# An antibody Fv against a Micrococcaceae response regulator

The binder covers a surface made of two helical segments and the loops beside them. The target is a response regulator from Micrococcaceae, possibly a single domain of it.

Target sequence: MRKTAVIIDDDLDVRGLIQGILVNAGLEVHAADSGAAGVEAVRRHGPDIIVLDFGLPDFNGVEAARRIRGFSSAPILMLTGHEDLADTPFAAGIHDLMAKPFSPRELRLRVEKLLSSDEQTGMQPD

Starting Fv: VH: EVQLVESGGGLVQPGGSLRLSCAASGFTFSNYFMHWVRQAPGKGLEWVASILPSSSLKSYADSVKGRFTISADTSKNTAYLQMNSLRAEDTAVYYCARGNRGEYPFFSLIMDYWGQGTLVTVSS VL: DIQMTQSPSSLSASVGDRVTITCRASQSIDNYLAWYQQKPGKAPKLLIYSASSLQSGVPSRFSGSRSGTDFTLTISSLQPEDFATYYCQQFDDYPLTFGQGTKVEIK

This is the structural model for those sequences.
């Protein structure tokens, strides 16, 4: 079955870049442009992975992650311009961090790793 | 129509500075990655730097990191490349280019429109 | 860094010939490859993106293909306006890198 992702980022271009990368990797993708819309998208679609920006227009990504953890265990990859947020992600139920700017390779590999760990397949795409 | 016009090139001594400008028109400037790519005389293309103006996300080639600064002024629809500590190997035609963004774009890192280029010569 | 190796560095061909240019990535880049054409004194022009997708306004005699880390640009019937230098570019990882170019010359 096709894996599903939810992308939560208010920047149209970053959202489009992530969507293009994940669709090219074979995922079904749903996008949201705010924290509130993102939490609702996760609830509606039950994704296999969540890509979540720290900087959102209504509340930050850590708060969005906290709300999502109230009903979902899906892995969350957080995007940030803050390279030293390592102490925060694990306390908020965030599975990995990726600095912006990022490359298609960086995003693809992080997503593949998180999807593999969640399924416990041990298989990694090339 | 999409237009990119570079300016600010010229002759400079090693260790000097120049600021390049890329004036953009015909699209919503803040929503597109902008790239600087250079080409030394008789040589191939080398990526230099990229910026997304809306978020000020920036990337640099290792050969220019710490010496060059990319920036954008969305009120002027202009990207800039501040070049400091110039070296002879920085001699090149410098192009600005717009990232591709189509309806279903994979990738703003592909350069669909290019300016005419501006020549930077670093020589004693 | 991902290195892009183009071959040949130059070739001579006649109008009407089928021309093939290859580009090899030093590691997997999926389909994250573009092809550009550059004529002397001009800026590059995008031809192919995502390894095989034709940019709008580019003639259908241009095509791109992928086999693993090997990528091919093909011109099915070379025209006078196609004499130029061709570059591949990977955009899978920073730094963005170009091949060294392939000059296509009249025979």
């Amino acid at each position: 079955m096709r894996k599903t992702a939810v992308i939560i980022d208010d920047d149209l271009d970053v959202r489009g870049l992530i969507q293009g990368i994940l669709v090219n990797a074979g995922l079904e993708v749903h996008a949201a442009d705010s924290g509130a819309a993102g939490v609702e998208a996760v609830r509606r679609h039950g994704p296999d992975i969540i890509v979540l920006d720290f900087g959102l227009p209504d509340f930050n990504g850590v708060e969005a992650a906290r709300r999502i953890r109230g009903f979902s265990s899906a892995p969350i990859l957080m995007l940030t311009g803050h390279e030293d947020l390592a102490d925060t992600p694990f306390a908020a139920g965030i599975h990995d961090l990726m600095a912006k700017p990022f490359s298609p390779r960086e995003l693809r590999l992080r997503v593949e790793k998180l999807l593999s760990s969640d399924e416990q397949t041990g298989m990694q795409p090339d | 129509e999409v237009q990119l016009v570079e300016s600010g090139g010229g002759l400079v001594q090693p260790g000097g500075s120049l600021r390049l400008s890329c004036a953009a028109s015909g699209f919503t400037f803040s929503n597109y990655f902008m790239h600087w790519v250079r080409q030394a005389p008789g040589k191939g293309l080398e990526w230099v730097a990229s910026i997304l103006p809306s978020s000020s996300l920036k990337s640099y080639a290792d050969s220019v990191k710490g010496r060059f600064t990319i920036s954008a002024d969305t009120s002027k629809n202009t990207a800039y490349l501040q070049m400091n500590s110039l070296r002879a190997e920085d001699t090149a035609v410098y192009y600005c280019a717009r990232g591709n963004r189509g309806e279903y774009p994979f990738f703003s890192l592909i350069m669909d429109y290019w300016g005419q280029g501006t020549l930077v010569t670093v020589s004693s | 860094d991902i290195q892009m190796t183009q071959s040949p560095s130059s070739l001579s061909a006649s109008v009407g010939d089928r021309v093939t240019i290859t580009c090899r990535a030093s590691q997997s880049i999926d389909n994250y490859l573009a092809w550009y054409q550059q004529k002397p004194g001009k800026a590059p022009k995008l031809l192919i993106y995502s390894a095989s997708s034709l940019q709008s306004g580019v003639p259908s005699r241009f095509s791109g293909s992928r086999s693993g880390t090997d990528f091919t640009l093909t011109i099915s019937s070379l025209q006078p306006e196609d004499f130029a230098t061709y570059y591949c570019q990977q955009f899978d990882d920073y730094p963005l890198t170009f091949g060294q170019g392939t000059k296509v010359e009249i025979k």

Binder residues carry H: or L: for the heavy or light chain, target residues have no prefix, and numbering is sequential along each chain. Every structure and binding effect here comes from computation, not experiment. Each trial modifies the baseline, the best design up to that point.

## CDR-L3 and its neighbors

L:Asp93 hydrogen-bonds to Ser103 and forms a salt bridge with Arg105, resting against both, with the like charge of Glu106 nearby. If L:Asp93 to Arg were the only difference from the baseline, would predicted binding stay the same?

No, it would fall sharply. The variant has no reliable placement on the target. Facing Arg105 with another positive charge probably costs more than any attraction to Glu106 repays.

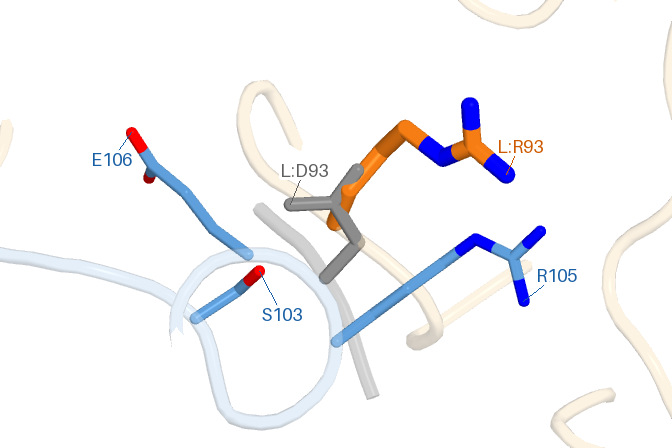
L:Asp93 to Arg is shown beside Ser103, Arg105 and Glu106, with the old side chain gray, the new one orange and target residues blue. Only one of the repeated predictions is pictured each time, with dashes for its possible hydrogen bonds; a bond that most other predictions lack is treated as absent in the text.

L:Tyr94 lies against Phe102 and Ser103. Does L:Tyr94 to Asn hurt predicted binding?

Yes, badly, and the bound arrangement becomes uncertain. A small amide probably cannot replace the broad surface that a ring offers Phe102.

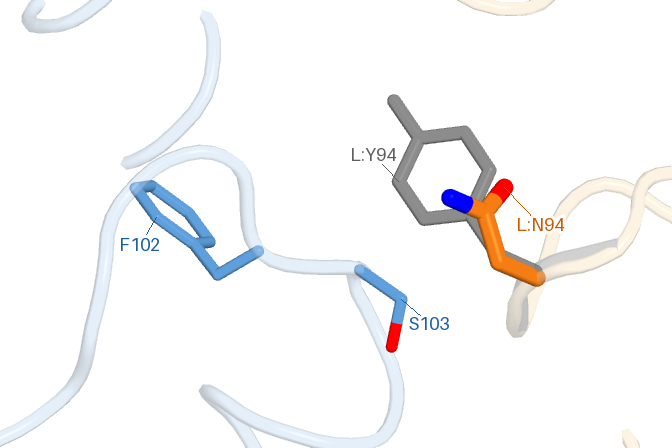
L:Tyr94 to Asn is overlaid on the baseline pose near Phe102 and Ser103.

H:Leu57 rests on Lys100, H:Arg101 pairs with Asp13, and L:Asp93 holds Ser103 and Arg105. Is a variant with H:Leu57 to Lys, H:Arg101 to Phe and L:Asp93 to Ser an improvement?

No, it is predicted to be a long step backward, with no dependable pose. It removes the charged partners of Asp13 and Arg105 and brings a positive charge toward Lys100. Any of these could contribute.

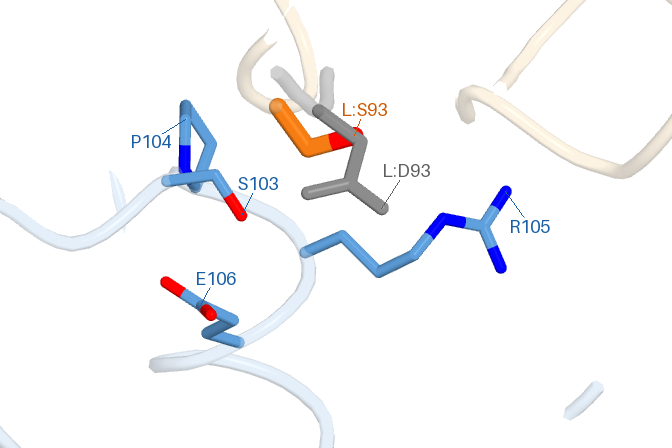
L:Asp93 to Ser is overlaid on the baseline pose near Ser103, Pro104, Arg105 and Glu106.

In CDR-L1, L:Ser28 makes a backbone hydrogen bond with Arg105, L:Asn31 hydrogen-bonds to Asn24, and L:Tyr32 leans on Pro104. Is combining L:Ser28 to Gln, L:Asn31 to Gln and L:Tyr32 to Asn a neutral change?

No, it is computed to be very detrimental, leaving the position of the Fv unresolved. Longer side chains may misalign the hydrogen bonds, and Asn offers Pro104 little nonpolar surface, but these effects cannot be separated.

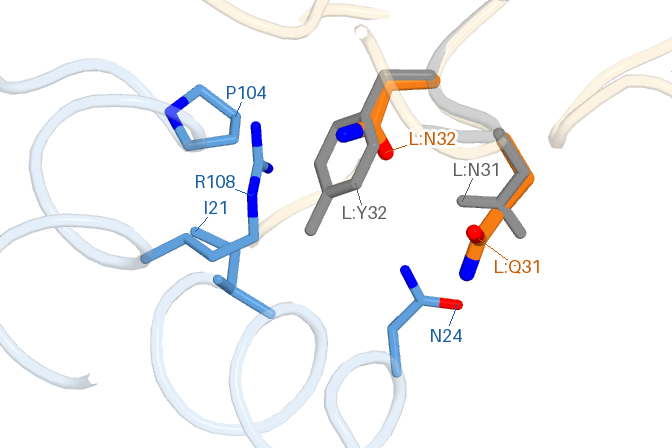
L:Tyr32 to Asn and L:Asn31 to Gln are overlaid on the baseline pose near Ile21, Asn24, Pro104 and Arg108.

## The heavy-chain loops and the edges of the site

H:Pro105 grazes Gly20, while H:Ser56 and H:Phe107 make no lasting target contact. Should we expect H:Ser56 to Asn, H:Pro105 to Gly and H:Phe107 to His together to leave binding intact, or change it?

The prediction is a change for the better, and this variant becomes the baseline. H:Gly105 brushes Gly16 and Leu17, while H:Asn56 and H:His107 stay clear of the target. Such light contacts do not explain the gain, though a freer CDR-H3 backbone might contribute.

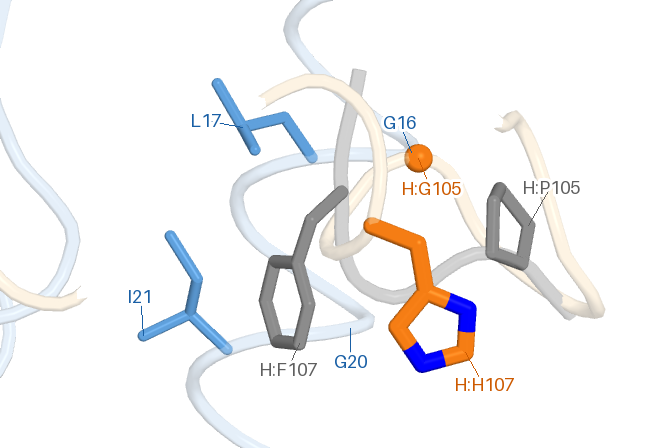
H:Pro105 to Gly and H:Phe107 to His are shown with Gly16, Leu17, Gly20 and Ile21.

H:Leu57 still sits against Lys100. What is the verdict on H:Leu57 to Val: a help, a hindrance or neither?

A major hindrance in the model, which no longer places the Fv with confidence. Valine is also nonpolar, but it is shorter and branches nearer the backbone, so it may not reach the hydrocarbon portion of Lys100.

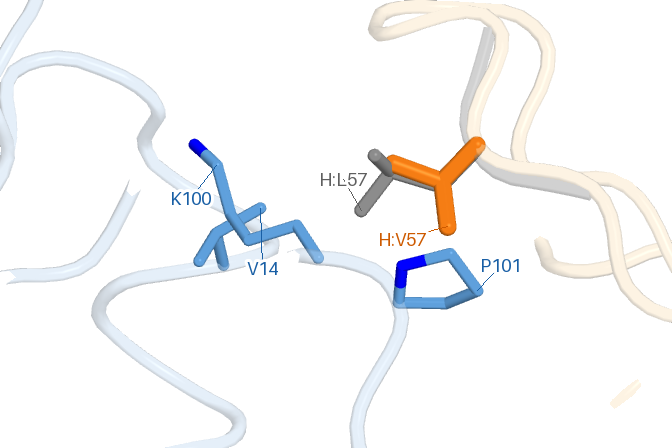
H:Leu57 to Val is overlaid on the baseline pose near Val14, Lys100 and Pro101.

In this baseline, L:Asp93 hydrogen-bonds to Ser103 and touches both Ser103 and Arg105. With L:Asp93 to Pro as the sole difference, would predicted binding remain the same?

No, it would drop steeply, and no trustworthy pose emerges. Proline has no side-chain group to bond with Ser103, and its ring may distort CDR-L3.

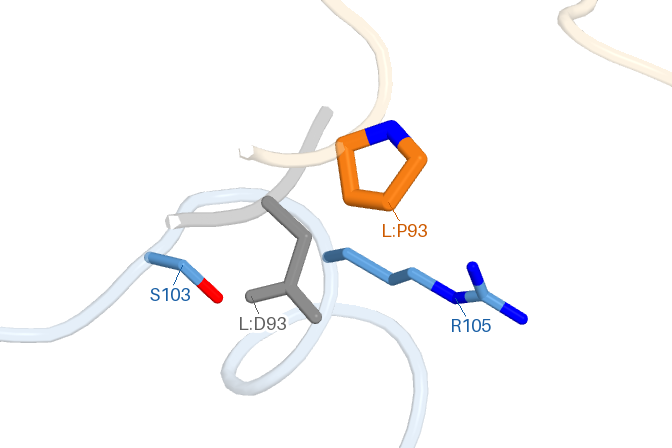
L:Asp93 to Pro is shown beside Ser103 and Arg105.

H:Phe106 lies along a helix, against Gly20, Ile21 and Asn24. Does H:Phe106 to Lys hurt binding in the model?

Yes, severely, and the docking becomes uncertain. The likely problem is a positive charge brought onto a largely nonpolar patch, not far from Arg108.

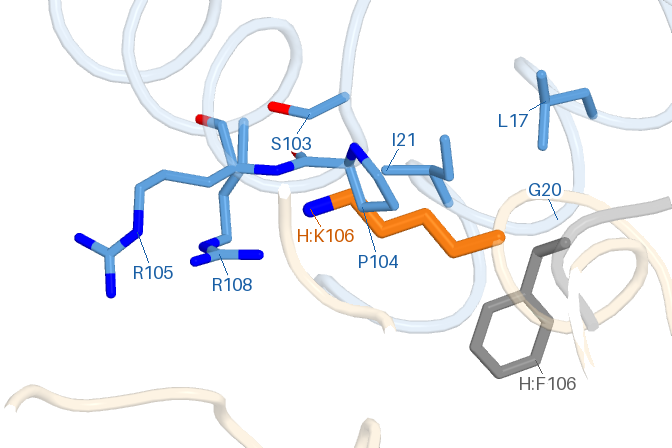
H:Phe106 to Lys is overlaid on the baseline pose near Leu17, Gly20, Ile21, Pro104 and Arg108.

H:Ser54 hydrogen-bonds to Asp13, L:Tyr32 bonds to Asn24 and covers Pro104, and L:Tyr94 rests on Ser103. Does a variant with H:Ser54 to Tyr, L:Tyr32 to Leu and L:Tyr94 to Pro improve on the baseline?

No, it is predicted to be much worse, with no settled binding mode. Tyrosine may crowd Asp13, while the light chain gives up two contacting rings. No single substitution can be blamed.

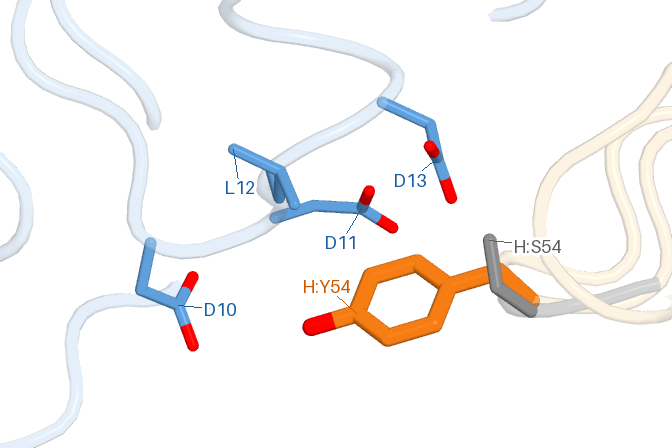
H:Ser54 to Tyr is overlaid on the baseline pose near Asp10, Asp11, Leu12 and Asp13.

H:Ser108, in CDR-H3, has no persistent contact with the target. Is H:Ser108 to Gly neutral for binding?

No, it is predicted to be beneficial, and it is carried forward. The glycine makes no lasting contact either, so the effect is presumably indirect. Glycine allows backbone angles that serine disfavors, which may help the loop settle.

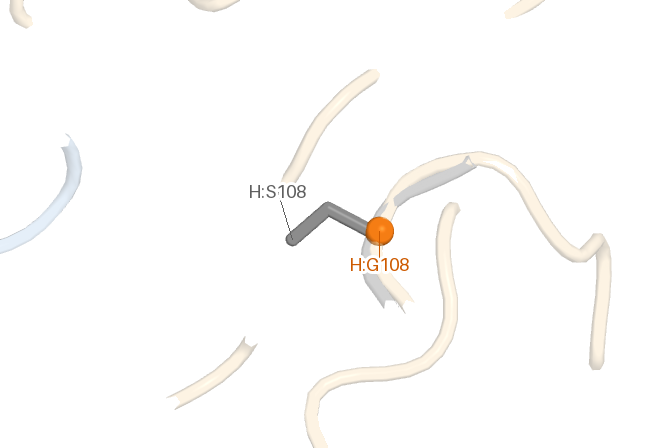
H:Ser108 to Gly is shown, with no target residue close enough to draw.

H:Leu57 touches Lys100, H:Phe106 now spans Leu17, Gly20, Ile21 and Asn24, and L:Ile29 skims Arg105. Should H:Leu57 to Met, H:Phe106 to Tyr and L:Ile29 to Glu together leave binding intact, or change it?

They are expected to change it for the better, and all three enter the baseline. H:Met57 reaches Pro101 as well as Lys100. However, H:Tyr106 only brushes Leu17, L:Glu29 makes no steady contact, and H:Tyr104 loses a backbone hydrogen bond with Leu17. Methionine's reach or glutamate's charge near a basic surface may help, but neither is tested alone. The close fit of H:Phe106 appears dispensable in this setting.

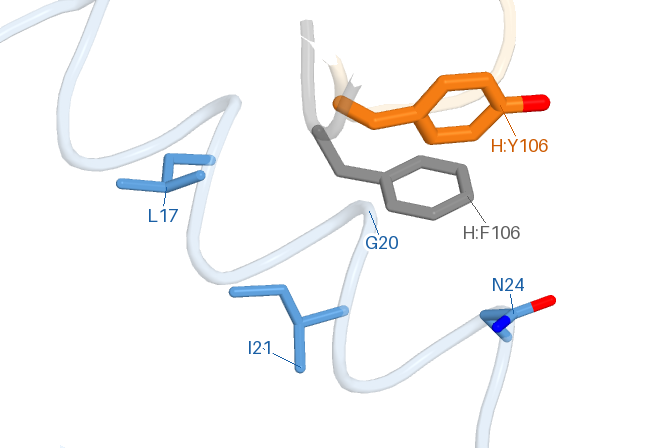
H:Phe106 to Tyr is shown with Leu17, Gly20, Ile21 and Asn24.

## Nonpolar contacts and charge pairs

H:Ser30 just reaches Asp13, H:Phe33 lies on Leu17, and H:Leu109 lies on Pro104. Are H:Ser30 to Ala, H:Phe33 to Met and H:Leu109 to Ser together a help, a hindrance or neither?

A large hindrance to predicted binding. H:Ala30 still grazes Asp13, but H:Met33 and H:Ser109 lose their hold on the target, and L:Asp92 loses a hydrogen bond to the Arg105 backbone. Reduced nonpolar contact with Leu17 and Pro104 is a plausible cause.

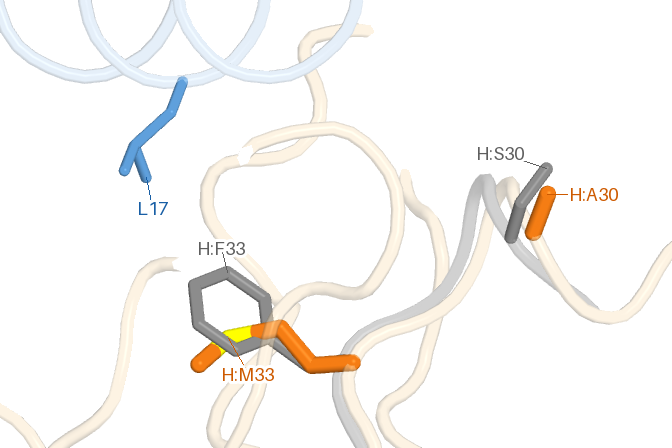
H:Ser30 to Ala and H:Phe33 to Met are shown with Leu17.

H:Met57 covers Lys100 and Pro101. L:Asp92 forms salt bridges with Arg105 and Arg108 and bonds to the Arg105 backbone, while L:Asp93 contacts Ser103 and Arg105. If H:Met57 to Lys, L:Asp92 to Lys and L:Asp93 to Ser were the only differences, would predicted binding hold steady?

No, it would decrease greatly, and the complex cannot be modelled reliably. Together the substitutions remove two acids and add two bases opposite a positive surface, so repulsion is likely.

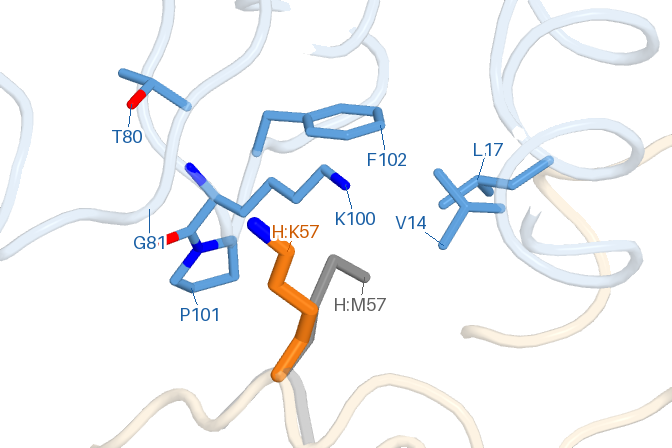
H:Met57 to Lys is overlaid on the baseline pose near Val14, Leu17, Lys100, Pro101 and Phe102.

H:Arg101 pairs with Asp13, H:Gly105 brushes Gly16 and Leu17, and L:Asp92 engages Arg105 and Arg108. Does combining H:Arg101 to Phe, H:Gly105 to Pro and L:Asp92 to Lys hurt predicted binding?

Yes, heavily, with no credible pose. Proline at H:105 allows a defined interface in the starting design, so suspicion falls more on the disrupted charge pairs, although neither is isolated.

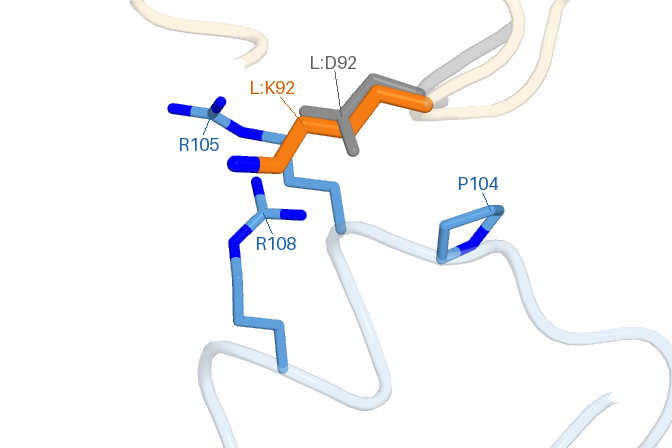
L:Asp92 to Lys is overlaid on the baseline pose near Pro104, Arg105 and Arg108.

H:Tyr104 skims Gly20, L:Tyr32 bonds to Asn24 and covers Pro104, and L:Asp92 holds Arg105 and Arg108. Is a variant with H:Tyr104 to Asn, L:Tyr32 to Phe and L:Asp92 to Leu an improvement?

No, the model makes it a substantial step backward. H:Asn104 has no steady contact, and L:Phe32 rests against Ile21, Asn24 and Pro104. L:Leu92 touches Pro104 and Arg105 and keeps the backbone-to-backbone bond. Its salt bridges are gone, however, as are the bonds from L:31 and L:32 to Asn24. Added nonpolar contact and a salt bridge from L:Asp93 to Arg105 apparently do not compensate.

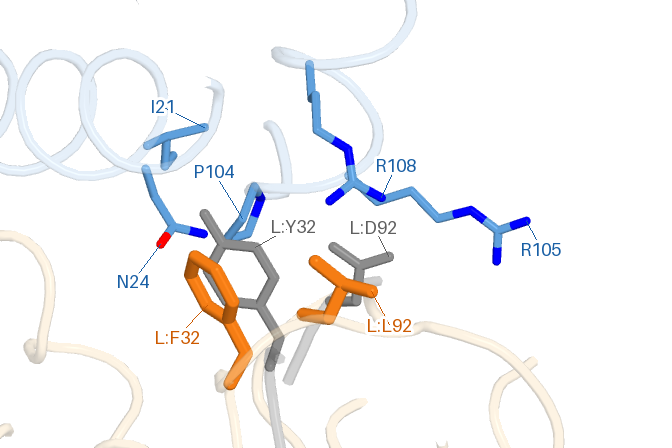
L:Asp92 to Leu and L:Tyr32 to Phe are shown with Ile21, Asn24, Pro104, Arg105 and Arg108.

## The whole interface

The best design carries H:Asn56, H:Met57, H:Gly105, H:Tyr106, H:His107, H:Gly108 and L:Glu29. It is predicted to bind far better than the start, with a confidently modelled interface.

Final Fv: VH: EVQLVESGGGLVQPGGSLRLSCAASGFTFSNYFMHWVRQAPGKGLEWVASILPSSNMKSYADSVKGRFTISADTSKNTAYLQMNSLRAEDTAVYYCARGNRGEYGYHGLIMDYWGQGTLVTVSS VL: DIQMTQSPSSLSASVGDRVTITCRASQSEDNYLAWYQQKPGKAPKLLIYSASSLQSGVPSRFSGSRSGTDFTLTISSLQPEDFATYYCQQFDDYPLTFGQGTKVEIK

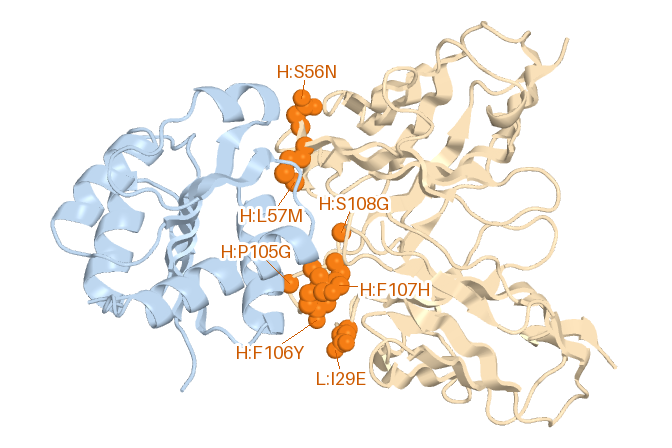
The final complex is shown with the target pale blue, the binder pale orange and side chains that differ from the start as orange spheres.

The predictions favor acidic and hydrogen-bonding groups opposite Ser103, Arg105 and Arg108, supplied by L:Asp30, L:Asp92 and L:Asp93. Asp13 is met by the positive H:Arg101 and by hydrogen bonds from H:Asn31 and H:Ser54. Asn24 takes polar partners in L:Asn31 and L:Tyr32.

Between these polar sites, the models favor sizeable nonpolar surfaces: H:Phe33 on Leu17, H:Leu109 and L:Tyr32 on Pro104, L:Tyr94 on Phe102, and a long uncharged side chain at H:57 toward Lys100. In CDR-H3, glycine is favored at H:108 and possibly at H:105.

The clearest things to avoid, each tested alone, are Arg or Pro at L:93, Asn at L:94, Val at H:57 and Lys at H:106. Combined substitutions also argue, less directly, against giving up the salt bridges of L:Asp92 and H:Arg101 or the cover on Leu17 and Pro104.